The starting design is an 84-residue helical minibinder that rests its second helix, the following loop and part of its third helix against a bacterial SnoaL-like domain-containing protein.

Target sequence: MTADRQELLRSLYAAFNARDIDTVVAAMSPDVDWPNGWQGGRVVGHEAVRRNWERQWAEIRPTVRPTAFSEREDGSLEVTVHQVVRDPSGALLDRTDVRHVYAFDGDLVGRMDVET

Starting binder sequence: QPIADMTPEEKKARVEELLRELERLLEEAAAAVAAGHHHHGALTEAEVRLYRSLYRYTKNGAHLPDDRKIELLEEAVRIFRARR

The two are predicted to dock like this:
């Protein structure tokens, strides 16, 4: 169960890096609750997630690599993620580690939170 | 002042201060390029675009920790001040 979820998340990070939005949102619940990493707050649902990423990528382009996985006491999955951020021309803006915390709704991702 | 010694409120205020300063420096650099006042050692148009992208990243990056915003912004301001 947890190992299958880790492998799912690895595949989603790879799909995100390839800008394959369709593959990523297909693994999310229809009412997924996702952070608006560009302007703050949250977005809900596949269409809102898609619009949020498209808007973000007009300004910045993150690439994300999961480096560690841990299960929290409440059953959520914590992922340590090495993030490299470039502008649309490819120039480096930032390189940092962030934590992603995933809550699942059955087999689908239901919520993600970014923690520092 | 070391970032580690700052309260969360001080960090937020520092971020706002640095954003204002970088915005001012970017406006000056853009005006200089537009006026044809480009000199040796000045930031290139590509570098000005890079720092404008950095400005937007730090201003709009709600999930970016204030510690990291300060690090990025202080480096950017230092570079602008060092370029003649």
């Amino acid at each position: 169960m947890t190992a299958d979820r880790q492998e799912l998340l690895r595949s989603l990070y790879a799909a995100f890096n390839a800008r394959d939005i369709d593959t990523v949102v297909a693994a999310m619940s229809p009412d997924v609750d996702w952070p608006n990493g560009w302007q703050g707050g949250r977005v809900v649902g596949h269409e809102a997630v898609r619009r949020n990423w498209e808007r973000q990528w007009a300004e910045i382009r993150p690439t994300v690599r999961p480096t560690a996985f841990s299960e929290r006491e409440d059953g959520s999955l914590e992922v340590t993620v090495h993030q490299v951020v470039r502008d649309p021309s490819g120039a480096l803006l930032d390189r940092t580690d962030v934590r992603h915390v995933y809550a699942f709704d059955g087999d689908l991702v239901g919520r993600m939170d970014v923690e520092t | 002042q070391p970032i580690a010694d700052m309260t969360p409120e001080e960090k937020k205020a520092r971020v706002e201060e640095l954003l204002r300063e970088l915005e001012r420096l970017l406006e000056e650099a853009a005006a200089a390029v537009a006026a044809g006042h480009h000199h040796h050692g000045a930031l290139t148009e590509a570098e000005v675009r890079l720092y404008r992208s950095l400005y937007r990243y730090t201003k709009n990056g709600a999930h970016l920790p204030d510690d990291r915003k300060i690090e990025l912004l202080e480096e950017a301001v230092r570079i602008f001040r060092a370029r003649r």

All structures and binding outcomes described here come from computational prediction, not from measurement.

On the binder's second helix, Ser53 and Leu54 lie against target Leu93, Arg56 forms a salt bridge with target Glu59, and both Arg56 and Asn60 touch target Trp38. Binder Tyr57 meets target Ile60 and Val85 and hydrogen-bonds to Asp94. From the binder's loop, His63 reaches target Gly37 and Val114, and Pro65 reaches target Thr116. The third helix brings Arg68 and Leu72 up to target Asp94.

What does R68G do in the third helix? It is predicted to impair binding. Arg68 forms a salt bridge with Asp94, on a target strand. Glycine has no side chain to offer it, and the binder can no longer be placed with confidence.

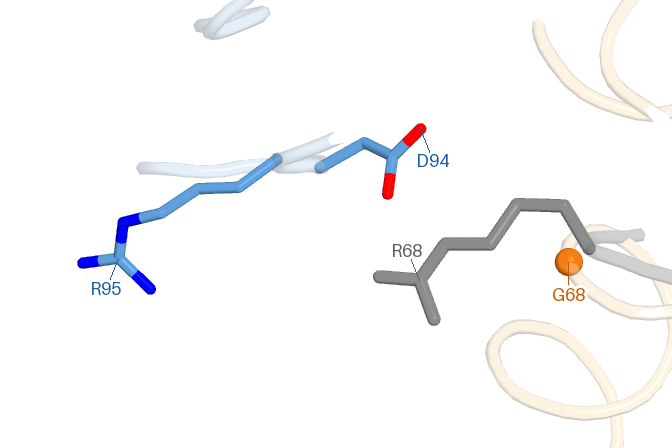
R68G beside target Asp94 and Arg95, with the old side chain in gray, the new residue in orange and target residues in blue. Throughout, dashed lines are the polar contacts of just the one model drawn; the description keeps to bonds found in a majority of the models.

How does L54I fare on the second helix? It is predicted to be tolerated, with no clear gain, so Leu54 stays. Isoleucine only grazes target Leu93, where leucine sits snugly. Contacts shift both ways elsewhere: binder Tyr57 picks up target Leu93, for example, while binder His63 loses target Val114.

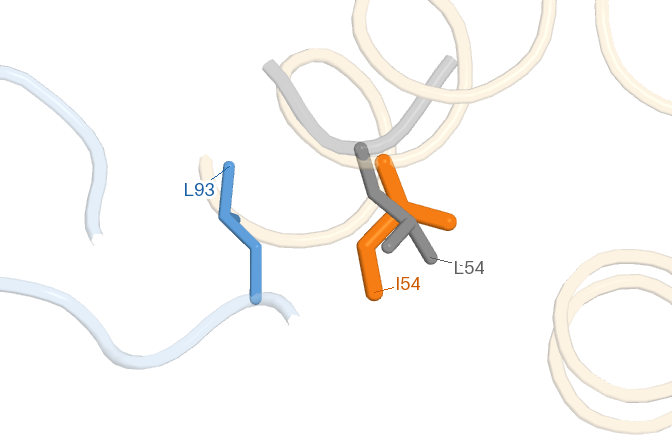
L54I next to target Leu93.

What about R68A? The variant scores below the starting design. Alanine generally suits a helix, but its methyl group cannot replace the salt bridge to target Asp94, and no reliable bound arrangement emerges.

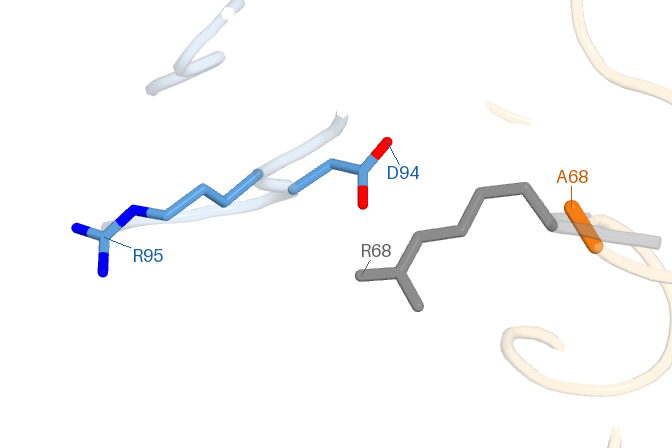
R68A with target Asp94 and Arg95.

And R68Q, with a longer, polar side chain? Computed binding goes down, and the binder's placement is again uncertain. Glutamine can donate hydrogen bonds but is neutral, so the three replacements together suggest that target Asp94 favors arginine's charge and reach.

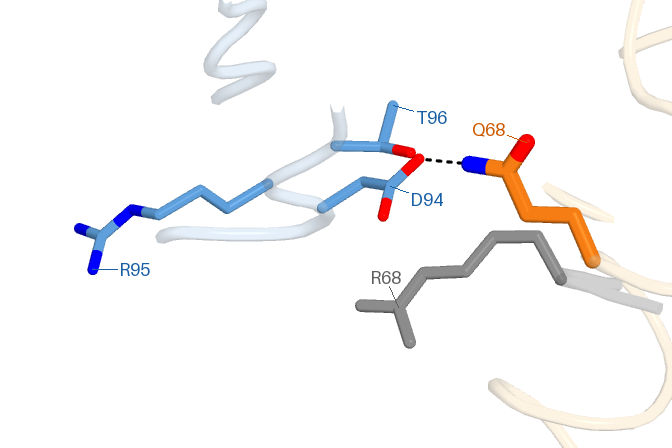
R68Q near target Asp94, Arg95 and Thr96.

What happens when Y57E and R68H come together? The pair is predicted to be damaging, and leaves no dependable docking. Glutamate trades tyrosine's ring and hydrogen bond for a negative charge near target Asp94, while histidine is shorter than arginine and mostly neutral. Either could be responsible.

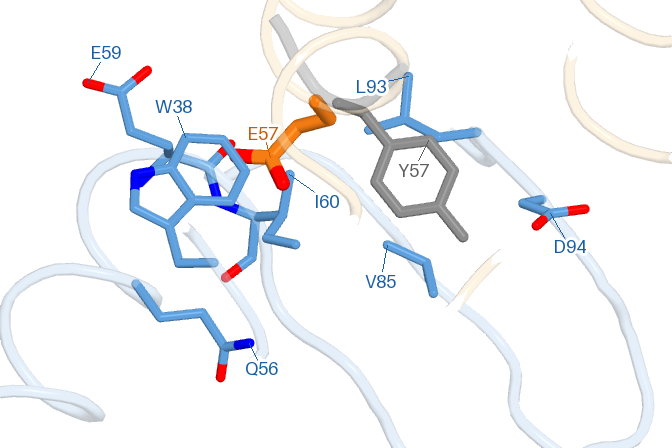
Y57E laid onto the earlier design's pose, among target residues including Ile60, Val85 and Asp94.

How do G61F in the loop and F80L in the third helix fare together? This variant comes out far ahead in the prediction and becomes the running best. Gly61 only brushes target Gly37 and Trp38, whereas Phe61 settles against target Trp38, Ile60 and Gln83. Binder Ser53 also gains a hydrogen bond to target Asp87. Position 80 has no lasting target contact before or after, making 61 the likelier contributor, though the two are not separated here.

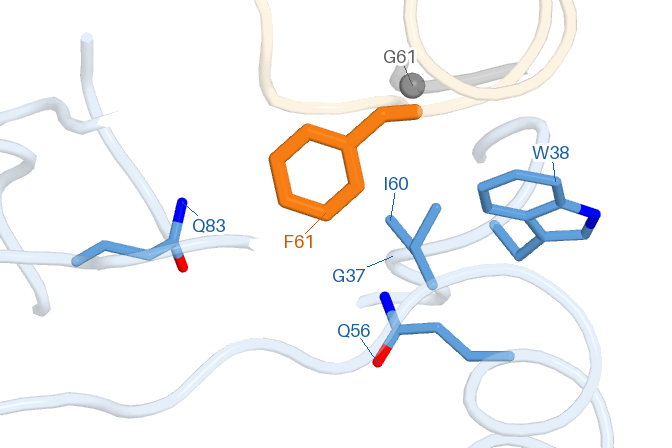
G61F with target Gly37, Trp38, Gln56, Ile60 and Gln83.

What does L72K do on this new background? It scores far below the running best. Leu72 now only skims the target, while lysine makes a salt bridge with target Asp94 and a hydrogen bond to the backbone of target Leu93. Binder Phe61 loses target Trp38, however. That loss, or the cost of stripping water from a charged group, may outweigh the new bonds.

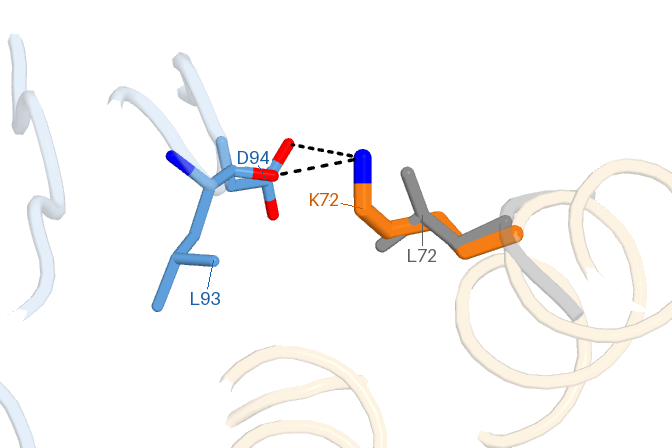
L72K beside target Leu93 and Asp94.

What comes of pairing S53V with R56D on the second helix? Computed binding goes down sharply, with no convincing placement. Valine lacks the hydroxyl that Ser53 offers target Asp87, and aspartate puts a like charge where Arg56 pairs with target Glu59. Both are plausible causes.

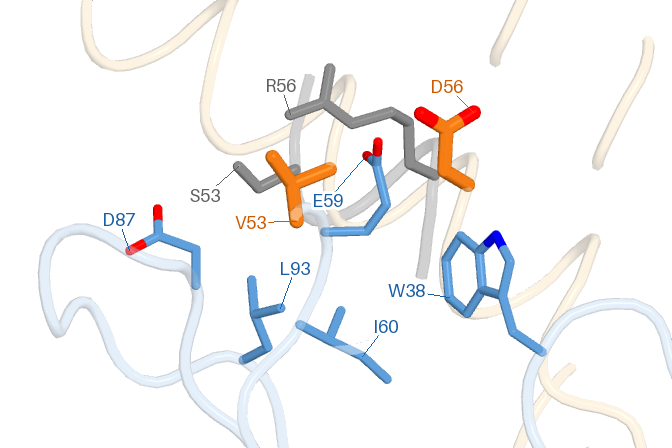
S53V and R56D with target residues including Glu59, Asp87 and Leu93.

How does an aromatic ring, L72F, compare? It comes out behind the running best in the prediction. Phenylalanine lies closer against target Asp94 than leucine does, but binder Phe61 again loses target Trp38. Both replacements at 72 hint that closer contact here disturbs the fit of the loop.

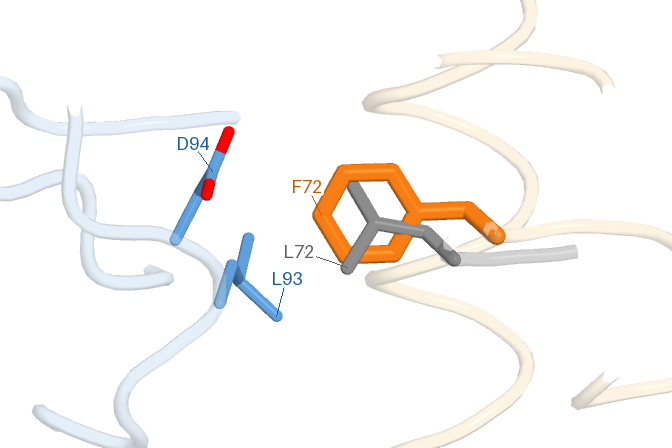
L72F beside target Leu93 and Asp94.

What is the effect of L54E? It is predicted to impair binding severely. A carboxylate replaces the hydrocarbon resting on target Leu93, and the binder has no clear position on the target. Since isoleucine is tolerated, this site appears to need a nonpolar side chain.

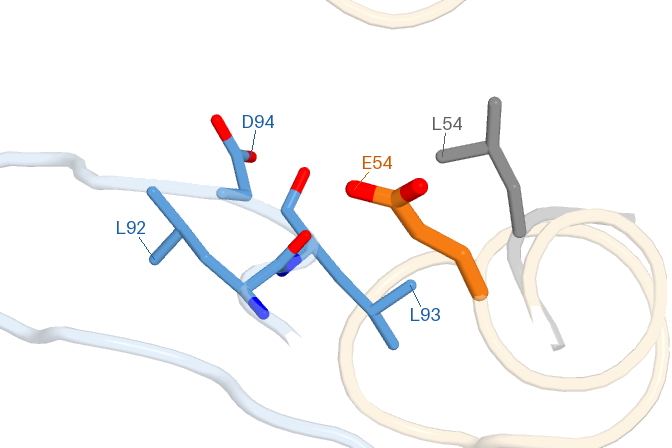
L54E laid onto the earlier design's pose, with target Leu92, Leu93 and Asp94.

Where does the loop replacement A62T land? It scores below the running best. Ala62 touches target Gly37 and shares a backbone hydrogen bond with it. Threonine keeps that bond, adds others to the backbone of target Asn36 and Gly37, and meets target Gln39 and Gly40. Binder Ser53 loses its bond to target Asp87, but the contacts do not clearly explain the decline.

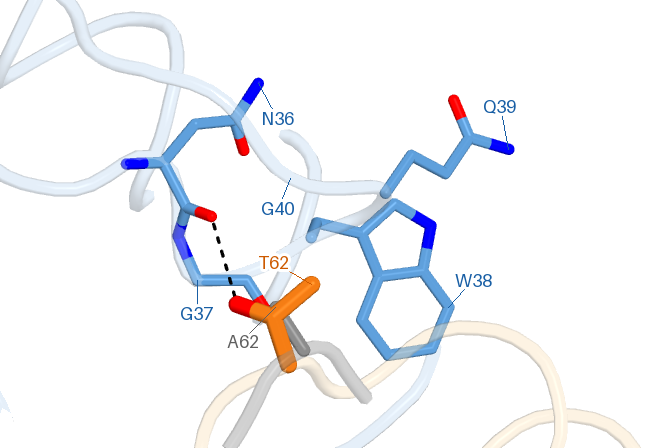
A62T along target Asn36 through Gly40.

What if A42S accompanies F61G, a return to the original glycine? The combination is predicted to be very damaging. Position 42 stays out of steady contact, while Gly61 gives up the ring's packing on target Trp38, Ile60 and Gln83. Leu80 is still present, which points to position 61 as the source of the earlier gain, although A42S could also matter.

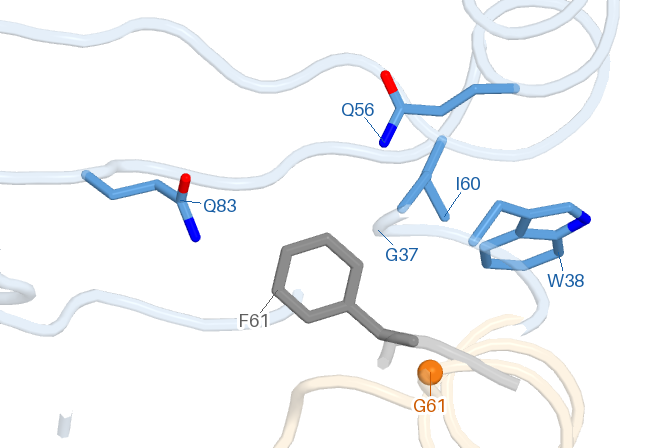
F61G with target residues including Trp38, Ile60 and Gln83.

And N60T together with F61Q? This variant falls far behind in the prediction. Thr60 still touches target Trp38 but loses asparagine's hydrogen bonds with target Gln39. Gln61 keeps target Ile60 and bonds to the backbone of target Gly37, while binder Ala62 loses its own bond there. Neither replacement can be singled out.

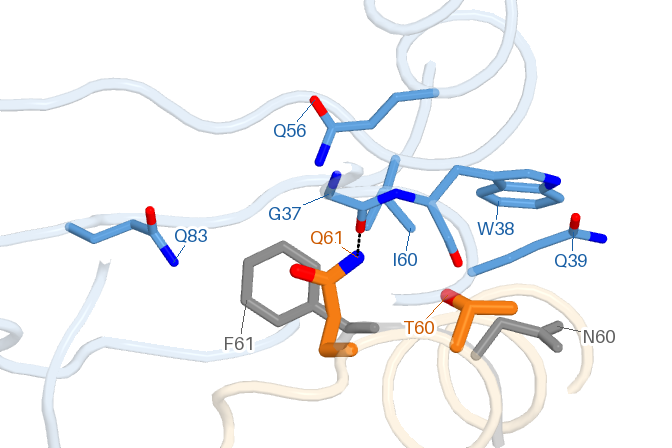
N60T and F61Q near target residues including Gly37, Trp38, Gln39 and Ile60.

What does L50K bring to the second helix? It is predicted to improve binding and joins the running best. Leu50 makes only glancing contact with target Ala91, Leu92 and Leu93, whereas lysine rests against Ala91. Its long chain may suit this edge of the interface, packing while its charged tip stays in water.

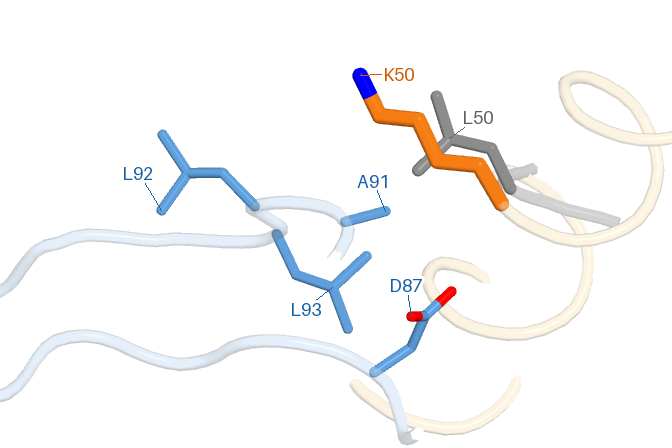
L50K with target Asp87, Ala91, Leu92 and Leu93.

With Lys50 in place, how does F61D do? Computed binding goes up, and Asp61 is carried forward. Phenylalanine here presses against target Gly37, Trp38 and Ile60, which aspartate hardly reaches, and binder His63 shifts from target Gly37 to Pro35. These contacts do not explain the gain. Aspartate may favor a useful loop shape, and the ring is evidently dispensable.

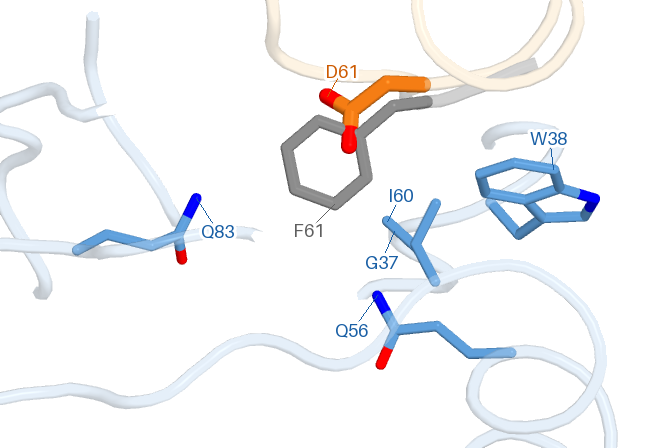
F61D with target residues including Gly37, Trp38 and Ile60.

What happens with Y57I? The variant scores far below the running best and cannot be docked with any certainty. Tyr57 spans target Ile60, Val85 and Leu93 while hydrogen-bonding to Asp94. Isoleucine is shorter and has no hydroxyl, so hydrophobic character alone seems insufficient.

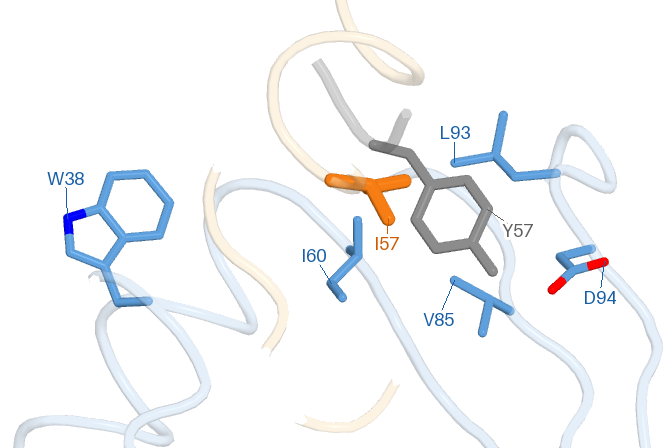
Y57I among target Trp38, Ile60, Val85, Leu93 and Asp94.

How does the loop respond to L64N? The replacement is predicted to be strongly damaging. Leu64 scarcely meets target Asp94, and asparagine gains a hydrogen bond to it, but binder Ala62 loses its packing on target Gly37. Leucine may help hold the loop in shape, a role that target contacts would not reveal.

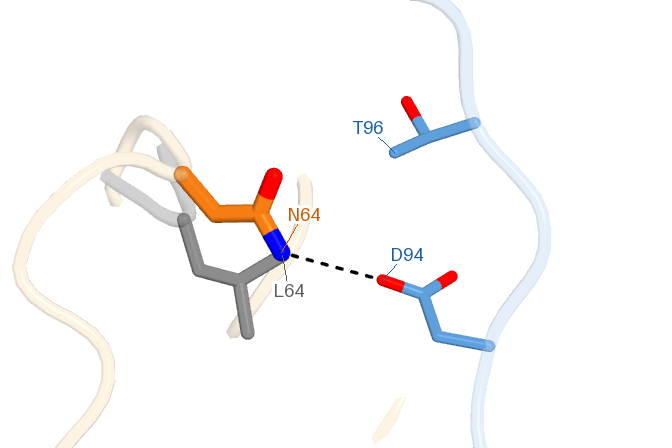
L64N near target Asp94 and Thr96.

What do R52K and R78A, on the second and third helices, do together? Computed binding is essentially unchanged, and neither is kept. This fits two positions that make no persistent target contact before or after.

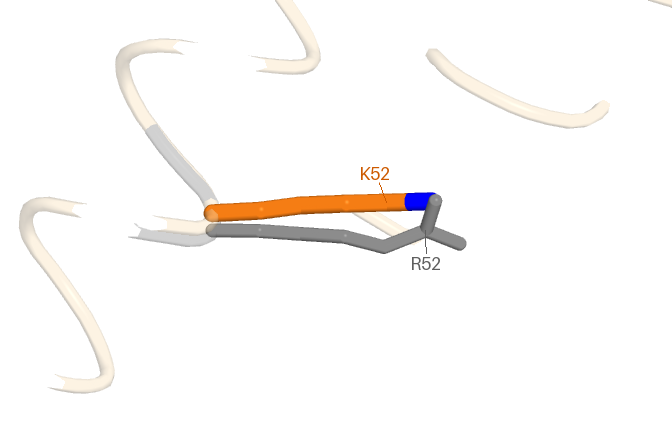
R52K, with no target residue close enough to be drawn.

The best design overall carries L50K, G61D and F80L relative to the start, with position 61 reaching aspartate by way of phenylalanine. It comes out far ahead of the starting design in the prediction, and its interface is modelled with confidence.

Final binder sequence: QPIADMTPEEKKARVEELLRELERLLEEAAAAVAAGHHHHGALTEAEVRKYRSLYRYTKNDAHLPDDRKIELLEEAVRILRARR

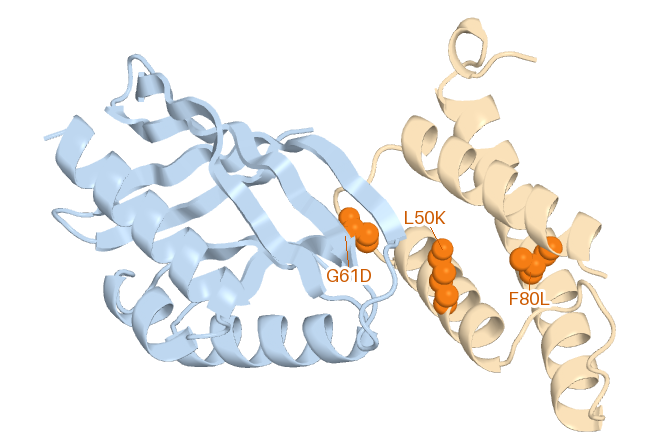
The final complex, with the target in pale blue, the binder in pale orange and side chains that differ from the start as orange spheres.

For this target, the predictions favor a binder that covers the nonpolar surface of target Ile60, Val85 and Leu93 while pairing with the acidic residues nearby. That means a tyrosine at binder position 57, a nonpolar side chain at 54, and an arginine at 68 facing target Asp94. Binder Ser53 and Arg56, opposite target Asp87 and Glu59, also look worth keeping, though they are tested only as a pair. Lysine is favored over leucine at 50.

Along the target loop at Gly37 and Trp38, the favored binder has Asn60, Asp61, a small Ala62 making a backbone hydrogen bond, and Leu64 just beyond. The predictions argue against acidic residues facing the target's nonpolar or acidic patches, shorter side chains at 57 or 68, and probably glycine at 61. They also caution against adding contacts for their own sake, since Thr62, Asn64, Lys72 and Phe72 each give the binder new ones and each lower computed binding.